The target is ribosomal RNA large subunit methyltransferase H from Bacteroidota, possibly a single domain of the full protein.

Target sequence: MKLVFLMVGKTNEKYFIDAISEYEKRIKRFIPFEIITIPDSKGIKTAELQKSTEGELILKQIKNEDFIILMDEKGKRFTSVKFAEYIEKLLCRSDKRIVFVIGGAYGFSQEVYNRADDKISLSDMTFSHQLVRVVFTEQLYRAFTIINNQPYHHE

Starting design, a 92-residue minibinder: DDDDDDDDDARSFLRSFFRFMLRFGLREARYPLSRGKSLDEFYPMIVQTAPALALLLLRSHGFTSASSISIAFSFYLRFARDFRDELERLEQ

Predicted starting complex, target first:
């Protein structure tokens, strides 16, 4: 099983780039893990066309057999302990890839929602894509430390 | 002394990092405030994330001593206070 973190848009802040890179290295010690970045589309005049274009790009990265989890404001919310339990249940699945998706500023197209298997939420997704990417990688790493009883998670 | 040099380097890093986090947090808060949204989830998210990142990045730079962690905690406390105070000014 491989975990994939699929992001629409680039991480621009140097400290966040460095933090995500470090968490990625640490997560890879537990499980095969990949971060995929879809660049923002430029010159799109409407929010609906932006969502549709991003949706097509997201779906091109996804395989038919993938288990798809959207990062969405209406998704399930978790404490760090409950998120670790959620991840542990995912690890019991037989899927070859589990793909977590963070969308662009306008959210997901209907086609992406139709493909998705589950939805989770870390916070109000309208605040900052830069921060949410960092929070997700930190929370995912923290989940693995909890699952494996390693010193990182402190109340 | 090598330990003293490491503490000075850790302080320099932490000062820059928490200054960035303060600037970033205040910039990002203006979006929800302009929409009339509460900062109730935003403040804890920043305040919980910042020290985790500080410790992660300190460790990646080799600053793993108890004194580096203690120094990070001091910077965190000032950051959390300053961030709260600045957010209160923005909400006015």
């Amino acid at each position: 099983m491989k975990l994939v973190f699929l992001m629409v848009g680039k991480t621009n802040e140097k400290y966040f780039i460095d933090a995500i890179s470090e968490y990625e290295k640490r997560i890879k010690r537990f499980i095969p893990f990949e971060i995929i970045t879809i660049p923002d589309s430029k010159g799109i005049k409407t929010a609906e066309l932006q969502k549709s274009t991003e949706g097509e790009l997201i779906l091109k990265q996804i395989k038919n057999e993938d288990f798809i989890i959207l990062m969405d404001e209406k998704g399930k919310r978790f404490t760090s302990v409950k998120f670790a339990e959620y991840i542990e249940k995912l690890l019991c699945r037989s899927d070859k890839r589990i793909v977590f998706v963070i969308g662009g500023a306008y959210g997901f197209s209907q086609e992406v929602y139709n493909r998705a298997d589950d939805k989770i939420s870390l916070s109000d997704m309208t605040f900052s894509h830069q921060l949410v990417r960092v929070v997700f990688t930190e929370q995912l790493y923290r989940a693995f430390t909890i699952i494996n009883n390693q010193p990182y998670h402190h109340e | 002394d090598d330990d003293d040099d490491d503490d000075d380097d850790a302080r320099s890093f932490l000062r820059s990092f928490f200054r960035f986090m303060l600037r970033f947090g205040l910039r990002e808060a203006r979006y929800p405030l302009s929409r009339g949204k509460s900062l109730d989830e935003f403040y804890p998210m920043i305040v919980q994330t910042a020290p985790a990142l500080a410790l992660l990045l300190l460790r990646s730079h080799g600053f793993t001593s108890a004194s580096s962690i203690s120094i990070a905690f001091s910077f965190y406390l000032r950051f959390a206070r300053d961030f709260r105070d600045e957010l209160e000014r923005l909400e006015q």

The binder meets the target with two helices and the loop between them. On its first helix, Phe13, Phe17, Phe20, Met21 and Phe24 gather around target Tyr15 and Phe16. On its second, Met45 and Ile46 cover target Leu131, while Leu53, Leu56 and Leu57 follow the target helix bearing Ala19 and Tyr23. Binder Arg27, Lys37 and Glu41 form salt bridges with target Glu13, Asp124 and Arg77, respectively, and binder Arg59 lies near target Arg26.

All structures and outcomes here are computed predictions, with no experimental check. Each design is built on and compared with the working design, the best so far, and every replacement is in the binder.

## Design 1

With p.Ser16Phe, p.Met45Ile and p.Leu56Ile, predicted binding is about the same. Phe16 of the binder only grazes target Tyr15, as serine did. The shorter Ile45 keeps target Phe127 but loses Ser123, Leu131 and Val135, and Ile56 loses target Ala19. New contacts from binder Pro32 and Glu41 to target Met125 and Asp124 may compensate. The starting design remains the working design.

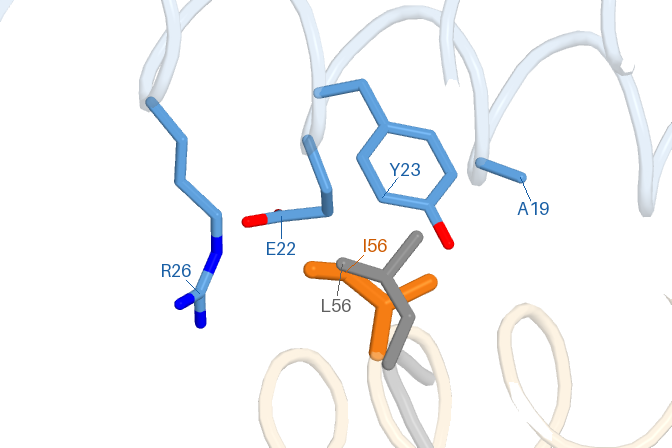
The p.Leu56Ile replacement beside target Ala19, Glu22, Tyr23 and Arg26, with the old side chain gray, the new one orange and target residues blue. Dashes in these pictures mark polar contacts in a single prediction; the discussion ignores those that don't recur across predictions.

## Design 2

The pair p.Leu53Val and p.Phe73Arg is predicted to improve binding. Leu53 reached target Phe16, Tyr23 and Val134, whereas the smaller valine rests on Ala19. Binder Arg59 also leaves the repulsive neighborhood of target Arg26. Valine may let the second helix sit more comfortably, but the change at 73, on the third helix and without steady target contact, could matter too. Both replacements enter the working design.

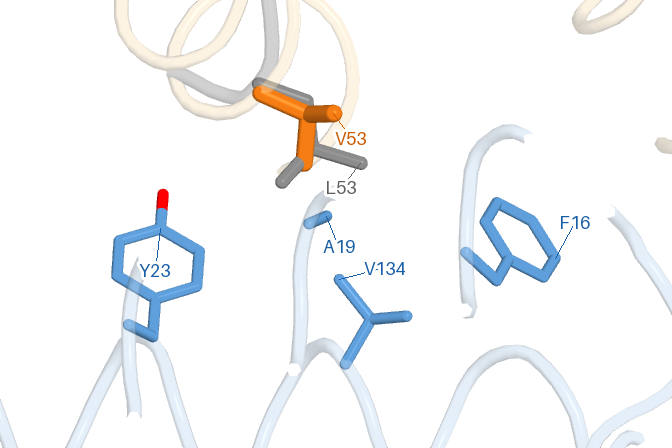
The p.Leu53Val replacement with target Phe16, Ala19, Tyr23 and Val134.

## Design 3

Introducing p.Phe24Glu and p.Glu88Asp leaves the design roughly level in silico. Glu24 keeps target Phe16, loses Leu131 and brings a negative charge near Glu13, while binder Arg27 loses its salt bridge. The pose shifts, and binder Ser16 and Glu28 gain hydrogen bonds to target Tyr15 and His129, perhaps offsetting the damage. Position 88 stays off the interface. Neither change is kept.

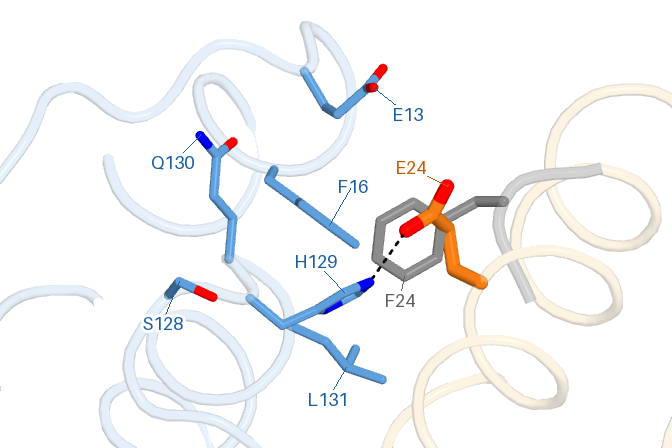
The p.Phe24Glu replacement near target Glu13, Phe16 and Leu131.

## Design 4

Together, p.Phe24Leu and p.Lys37Val are predicted to impair binding severely. Leucine still meets target Phe16 but no longer spans to Leu131, and binder Arg27 parts from target Glu13. Loop position 37 has no steady contact before or after. Reduced hydrophobic coverage is a possible cause, though design 3 absorbs similar losses. The working design stands.

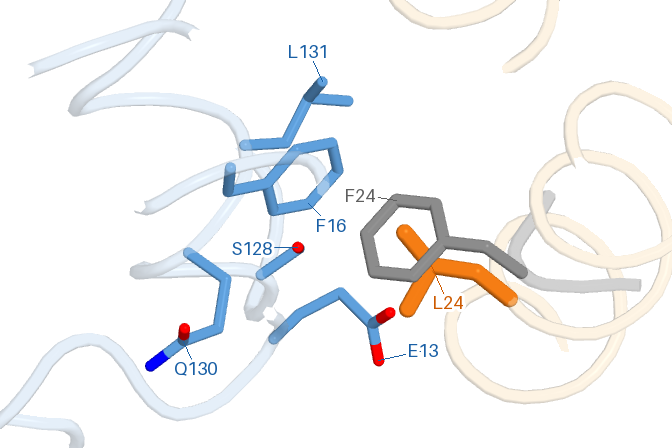
The p.Phe24Leu replacement with target Glu13, Phe16 and Leu131.

## Design 5

A design carrying p.Phe17Trp and p.Phe42Gln underperforms badly in silico. No reliable pose emerges, so its contacts cannot be read. Phe17 lay against target Tyr15, where tryptophan may be too bulky. Phe42 had no steady target contact in the working design, but a polar replacement could weaken the binder's own packing. Both are discarded.

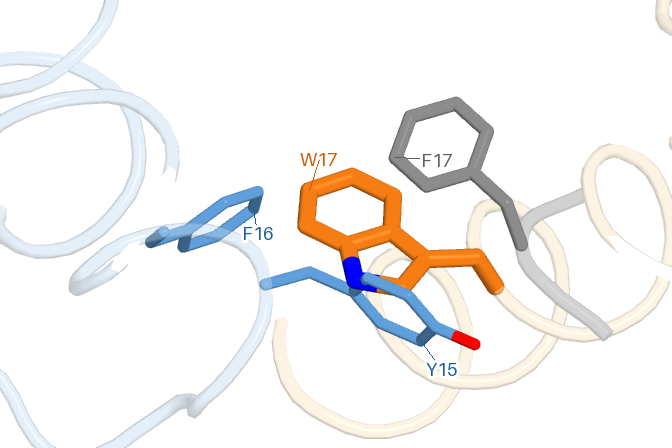
The p.Phe17Trp variant laid onto the earlier pose, beside target Tyr15 and Phe16.

## Design 6

The replacements p.Arg27Lys, p.Glu28Tyr and p.Glu41Lys are predicted to destabilize the complex greatly. Lys27 does not maintain the salt bridge to target Glu13, and reversing the charge at 41 removes the one to target Arg77. Binder Arg59 also returns toward target Arg26. Tyr28 makes fuller contact with target Phe127 and Ser128, which seems insufficient to offset the poorer electrostatics. None is carried forward.

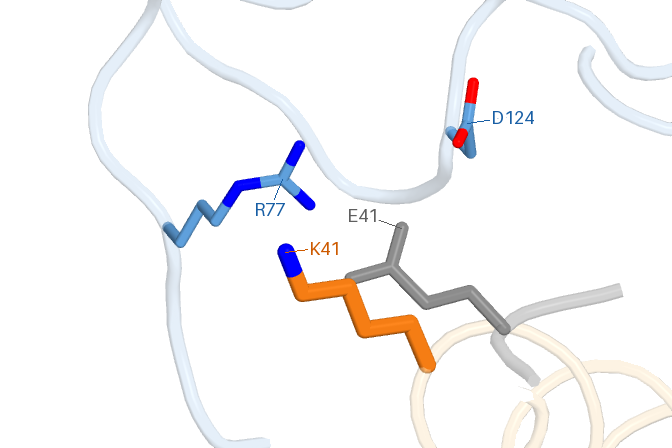
The p.Glu41Lys replacement with target Arg77 and Asp124.

## Design 7

With p.Lys37Glu, p.Val53Ile and p.Arg59Tyr, the binder is predicted to bind worse. Ile53 adds target Phe16 and Val134 to Ala19, while Glu37 and Tyr59 only brush target Thr126 and Arg26. As in design 2, the larger residue at 53 touches more yet belongs to the poorer design. That suggests limited room, although neither comparison isolates the position. Val53 stays, and all three changes are dropped.

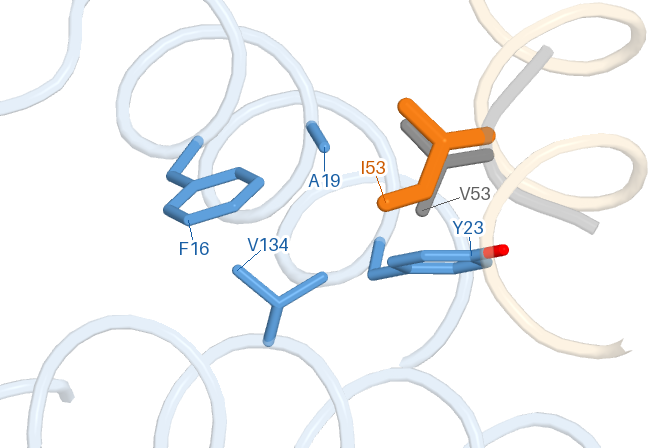
The p.Val53Ile replacement among target Phe16, Ala19, Tyr23 and Val134.

## Design 8

Combining p.Glu28Arg, p.Pro32Ile and p.Glu41Gln makes little difference to predicted binding. All three new side chains touch target Phe127, and Arg28 hydrogen-bonds to its backbone. The salt bridges from binder positions 27 and 41 disappear, while binder Lys37 finds one with target Glu73. Those two original bridges therefore appear dispensable when other contacts take over. The working design is unchanged.

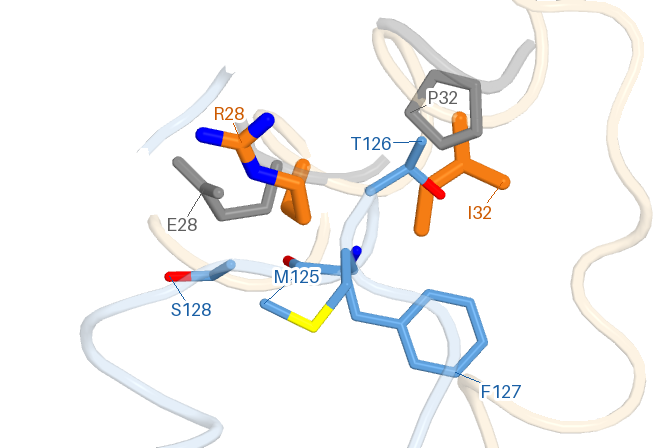
The p.Glu28Arg and p.Pro32Ile replacements along target Met125, Thr126, Phe127 and Ser128.

## Design 9

The set p.Phe24Val, p.Ile46Thr and p.Leu57Phe falls far behind in silico. The binder cannot be placed with confidence. Phe24 and Ile46 both covered target Leu131, so shrinking one and making the other more polar plausibly undermines that patch. Position 57, previously against target Asp18, also gains bulk and may share the blame. The set is rejected.

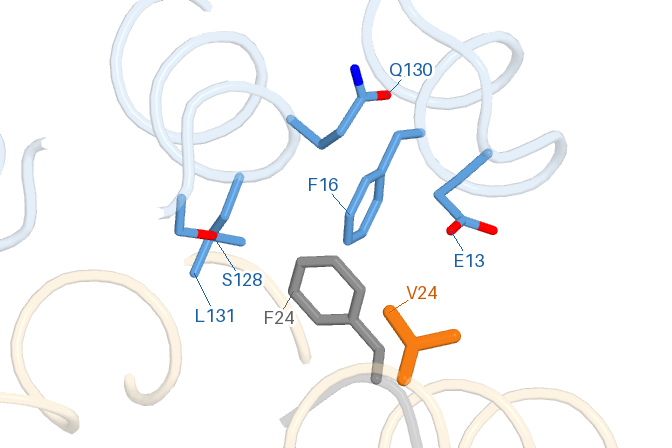
The p.Phe24Val variant overlaid on the earlier pose, with target Phe16 and Leu131.

## Design 10

After p.Phe24Ile, p.Pro32Arg and p.Thr49Ile, the predicted stability of the complex is essentially unchanged. Ile24 retains only target Phe16, and Ile49 moves from target Leu131 toward Glu138 while keeping Val135. Arg32 adds a salt bridge to target Asp124 and a hydrogen bond to Thr126. These polar gains may balance the thinner packing, so a smaller residue at 24 is tolerable in some settings. Nothing is adopted.

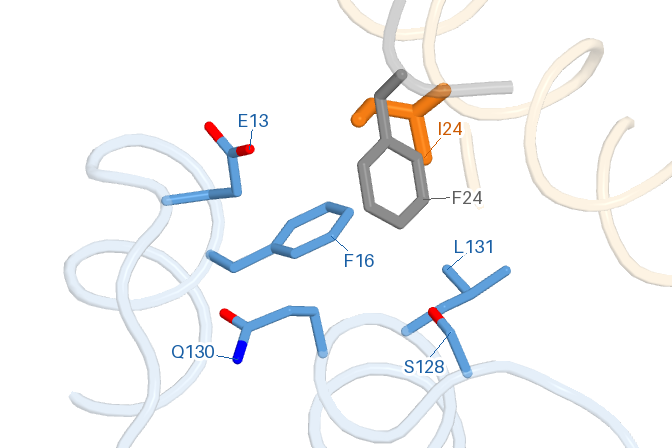
The p.Phe24Ile replacement beside target Phe16 and Leu131.

## Design 11

Pairing p.Phe20Arg with p.Phe24Trp is predicted to weaken binding sharply. Arg20 forms a salt bridge with target Glu13, but binder Arg27 loses its own, and position 20 no longer touches target Phe16. Trp24 extends to target Ser128 and Gln130. Placing a charge in the aromatic cluster may be costly, or tryptophan may crowd it. Both phenylalanines are retained.

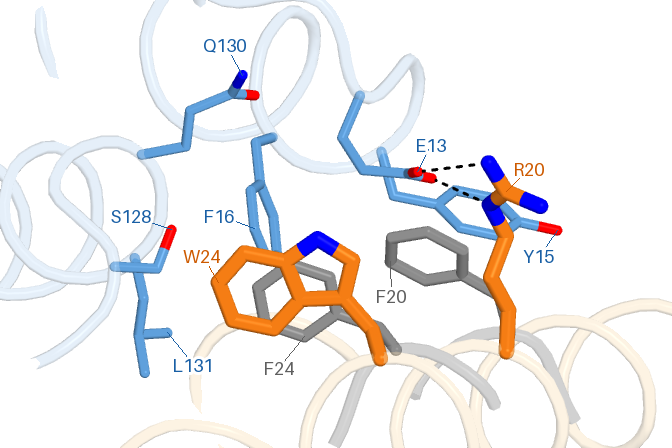
The p.Phe20Arg and p.Phe24Trp replacements around target Glu13, Tyr15, Phe16 and Leu131.

## Design 12

The design with p.Ser16Met and p.Ser60Trp is predicted to bind much worse. Met16 remains at the fringe of target Tyr15, and Trp60 lies against target Asp18 instead of Glu22. Since phenylalanine at 16 is tolerated in design 1, suspicion falls on the large ring at 60, where serine may better suit the acidic surface. The contacts alone do not explain so large a drop. Both serines stay.

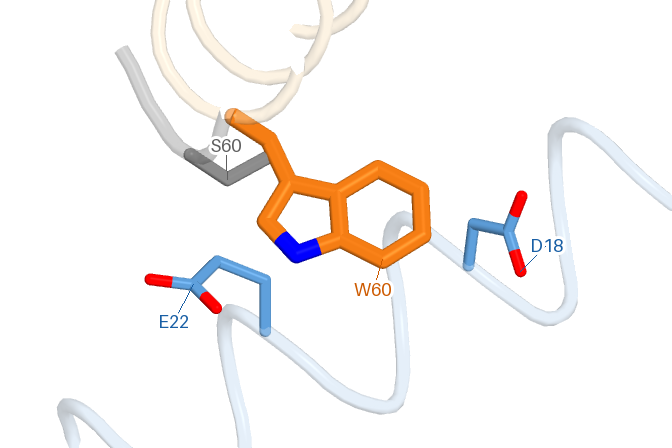
The p.Ser60Trp replacement next to target Asp18 and Glu22.

## Design 13

Making p.Arg27Tyr, p.Glu41Trp and p.Phe42Leu is predicted to destabilize the complex. Tyr27 gives up target Glu13, and Trp41 rests on target Asp124 without the bridge to Arg77. Leu42 makes no steady contact, and binder Arg59 again approaches target Arg26. Unlike design 8, this one seems to gain little in return for the lost charge pairs. It is set aside.

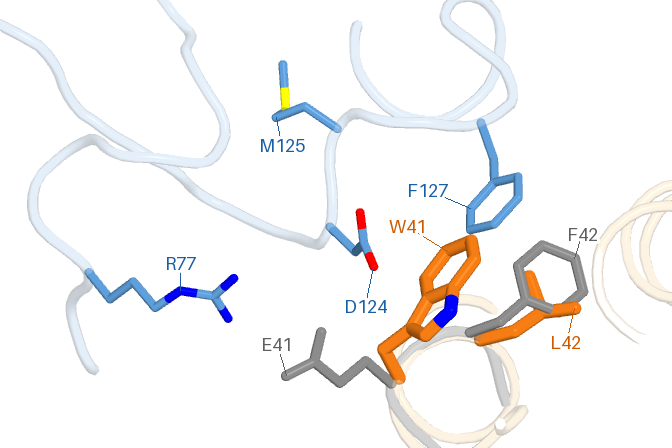
The p.Glu41Trp and p.Phe42Leu replacements with target Arg77, Asp124 and Phe127.

## Design 14

With p.Phe24Tyr, p.Arg27Thr and p.Leu56Glu, the design underperforms by a wide margin in silico. Its pose is too uncertain to interpret. Leu56 sat against target Ala19, Glu22, Tyr23 and Arg26, and glutamate there would trade hydrophobic packing for a charge near Glu22. The added hydroxyl at 24 and the loss of arginine at 27 could also contribute. The working design holds.

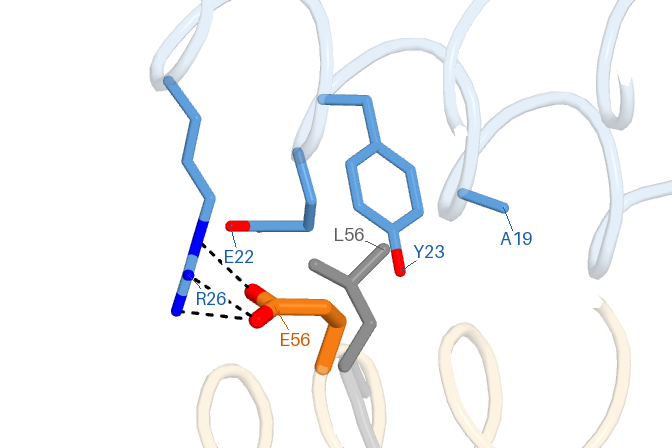
The p.Leu56Glu replacement with target Ala19, Glu22, Tyr23 and Arg26.

## Design 15

The combination of p.Phe24Leu and p.Lys37Phe is predicted to impair binding heavily. This time Leu24 touches both target Phe16 and Leu131, and Phe37 lies on target Asp124 and Met125. However, binder Met45 slips off target Leu131 and the bridge to Glu13 breaks. Both Leu24 designs fare poorly, but both also make position 37 hydrophobic, so the cause is unresolved. Neither replacement is kept.

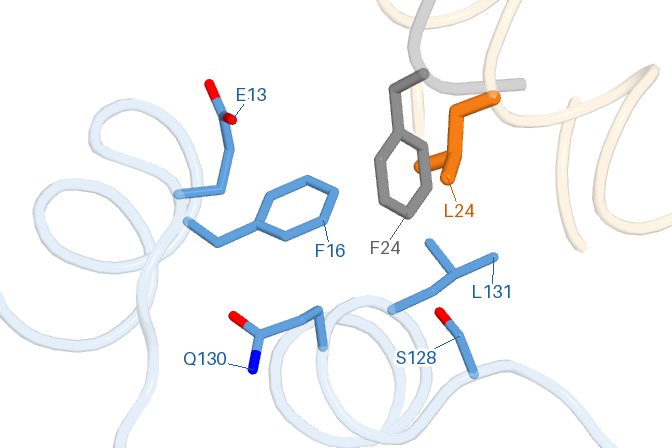
The p.Phe24Leu replacement near target Glu13, Phe16 and Leu131.

## Design 16

Under p.Ser16Ala and p.Phe20Val, predicted binding worsens. Ala16 settles against target Tyr15, and Val20 keeps the same partners as phenylalanine: target Glu13, Tyr15 and Phe16. Yet the pose shifts, separating binder Arg27 from target Glu13 and binder Met45 from target Ser123 and Leu131. The ring at 20 may help set the spacing between the proteins. The pair is dropped.

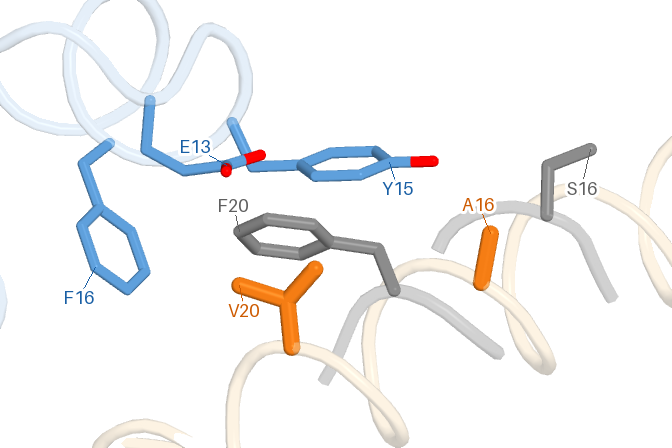
The p.Phe20Val and p.Ser16Ala replacements beside target Glu13, Tyr15 and Phe16.

## Design 17

The replacements p.Tyr31Arg, p.Ala52Arg and p.Arg59Asp are predicted to stabilize the complex. Ala52 merely touched target Glu138, whereas arginine adds a salt bridge to it, despite nearby target Arg142. Asp59 pairs with target Arg26, turning a potential repulsion into an attraction. Position 31 has no steady contact either way. Better charge matching along the second helix is the likely explanation, though individual contributions are not separated. All three join the working design.

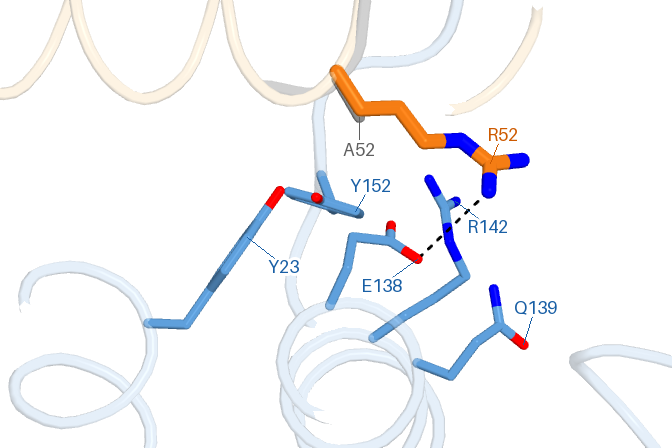
The p.Ala52Arg replacement with target Tyr23, Glu138 and Arg142.

## The resulting design

Design 17 is the best overall. It outperforms the starting design in silico and has a confidently predicted interface, carrying p.Tyr31Arg, p.Ala52Arg, p.Leu53Val, p.Arg59Asp and p.Phe73Arg.

Final sequence: DDDDDDDDDARSFLRSFFRFMLRFGLREARRPLSRGKSLDEFYPMIVQTAPRVALLLLDSHGFTSASSISIARSFYLRFARDFRDELERLEQ

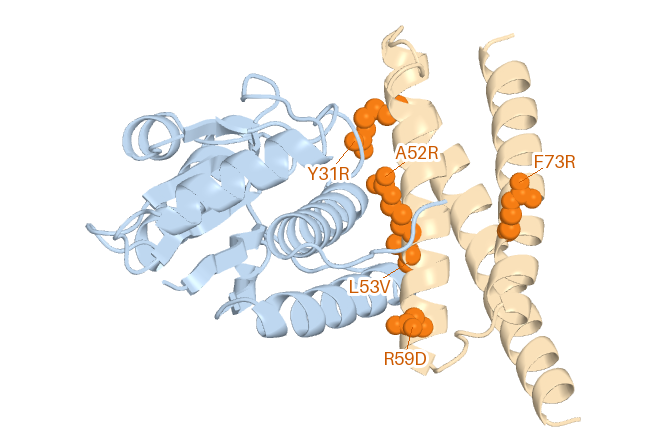
The final complex, with the target pale blue, the binder pale orange and side chains that differ from the start as orange spheres.

## What this target wants

The predictions favor a hydrophobic center over target Tyr15, Phe16, Phe127 and Leu131. Binder Phe13, Phe17, Phe20 and Met21 cover the first two, Phe24 spans Phe16 and Leu131, and Met45 and Ile46 supply nonpolar contact from the second helix. Phenylalanine is the safest choice at 24: glutamate and isoleucine only break even, alongside new contacts elsewhere. Along the target helix bearing Ala19, the favored binder residues are a compact valine at 53, leucine at 56 and a small serine at 60.

Around that center, the predictions favor complementary charges: binder Arg52 against target Glu138, and binder Asp59 against target Arg26. Binder Arg27, Lys37 and Glu41 pair with target Glu13, Asp124 and Arg77, although these links appear exchangeable.

The changes to avoid are tryptophan at binder positions 17, 24 or 60, a small or charged residue at 20, an acid at 56, thinner cover over target Leu131, and salt bridges lost without compensation. Because replacements are always tested in groups, these are tendencies rather than single-residue rules, and more contact alone does not ensure better predicted binding.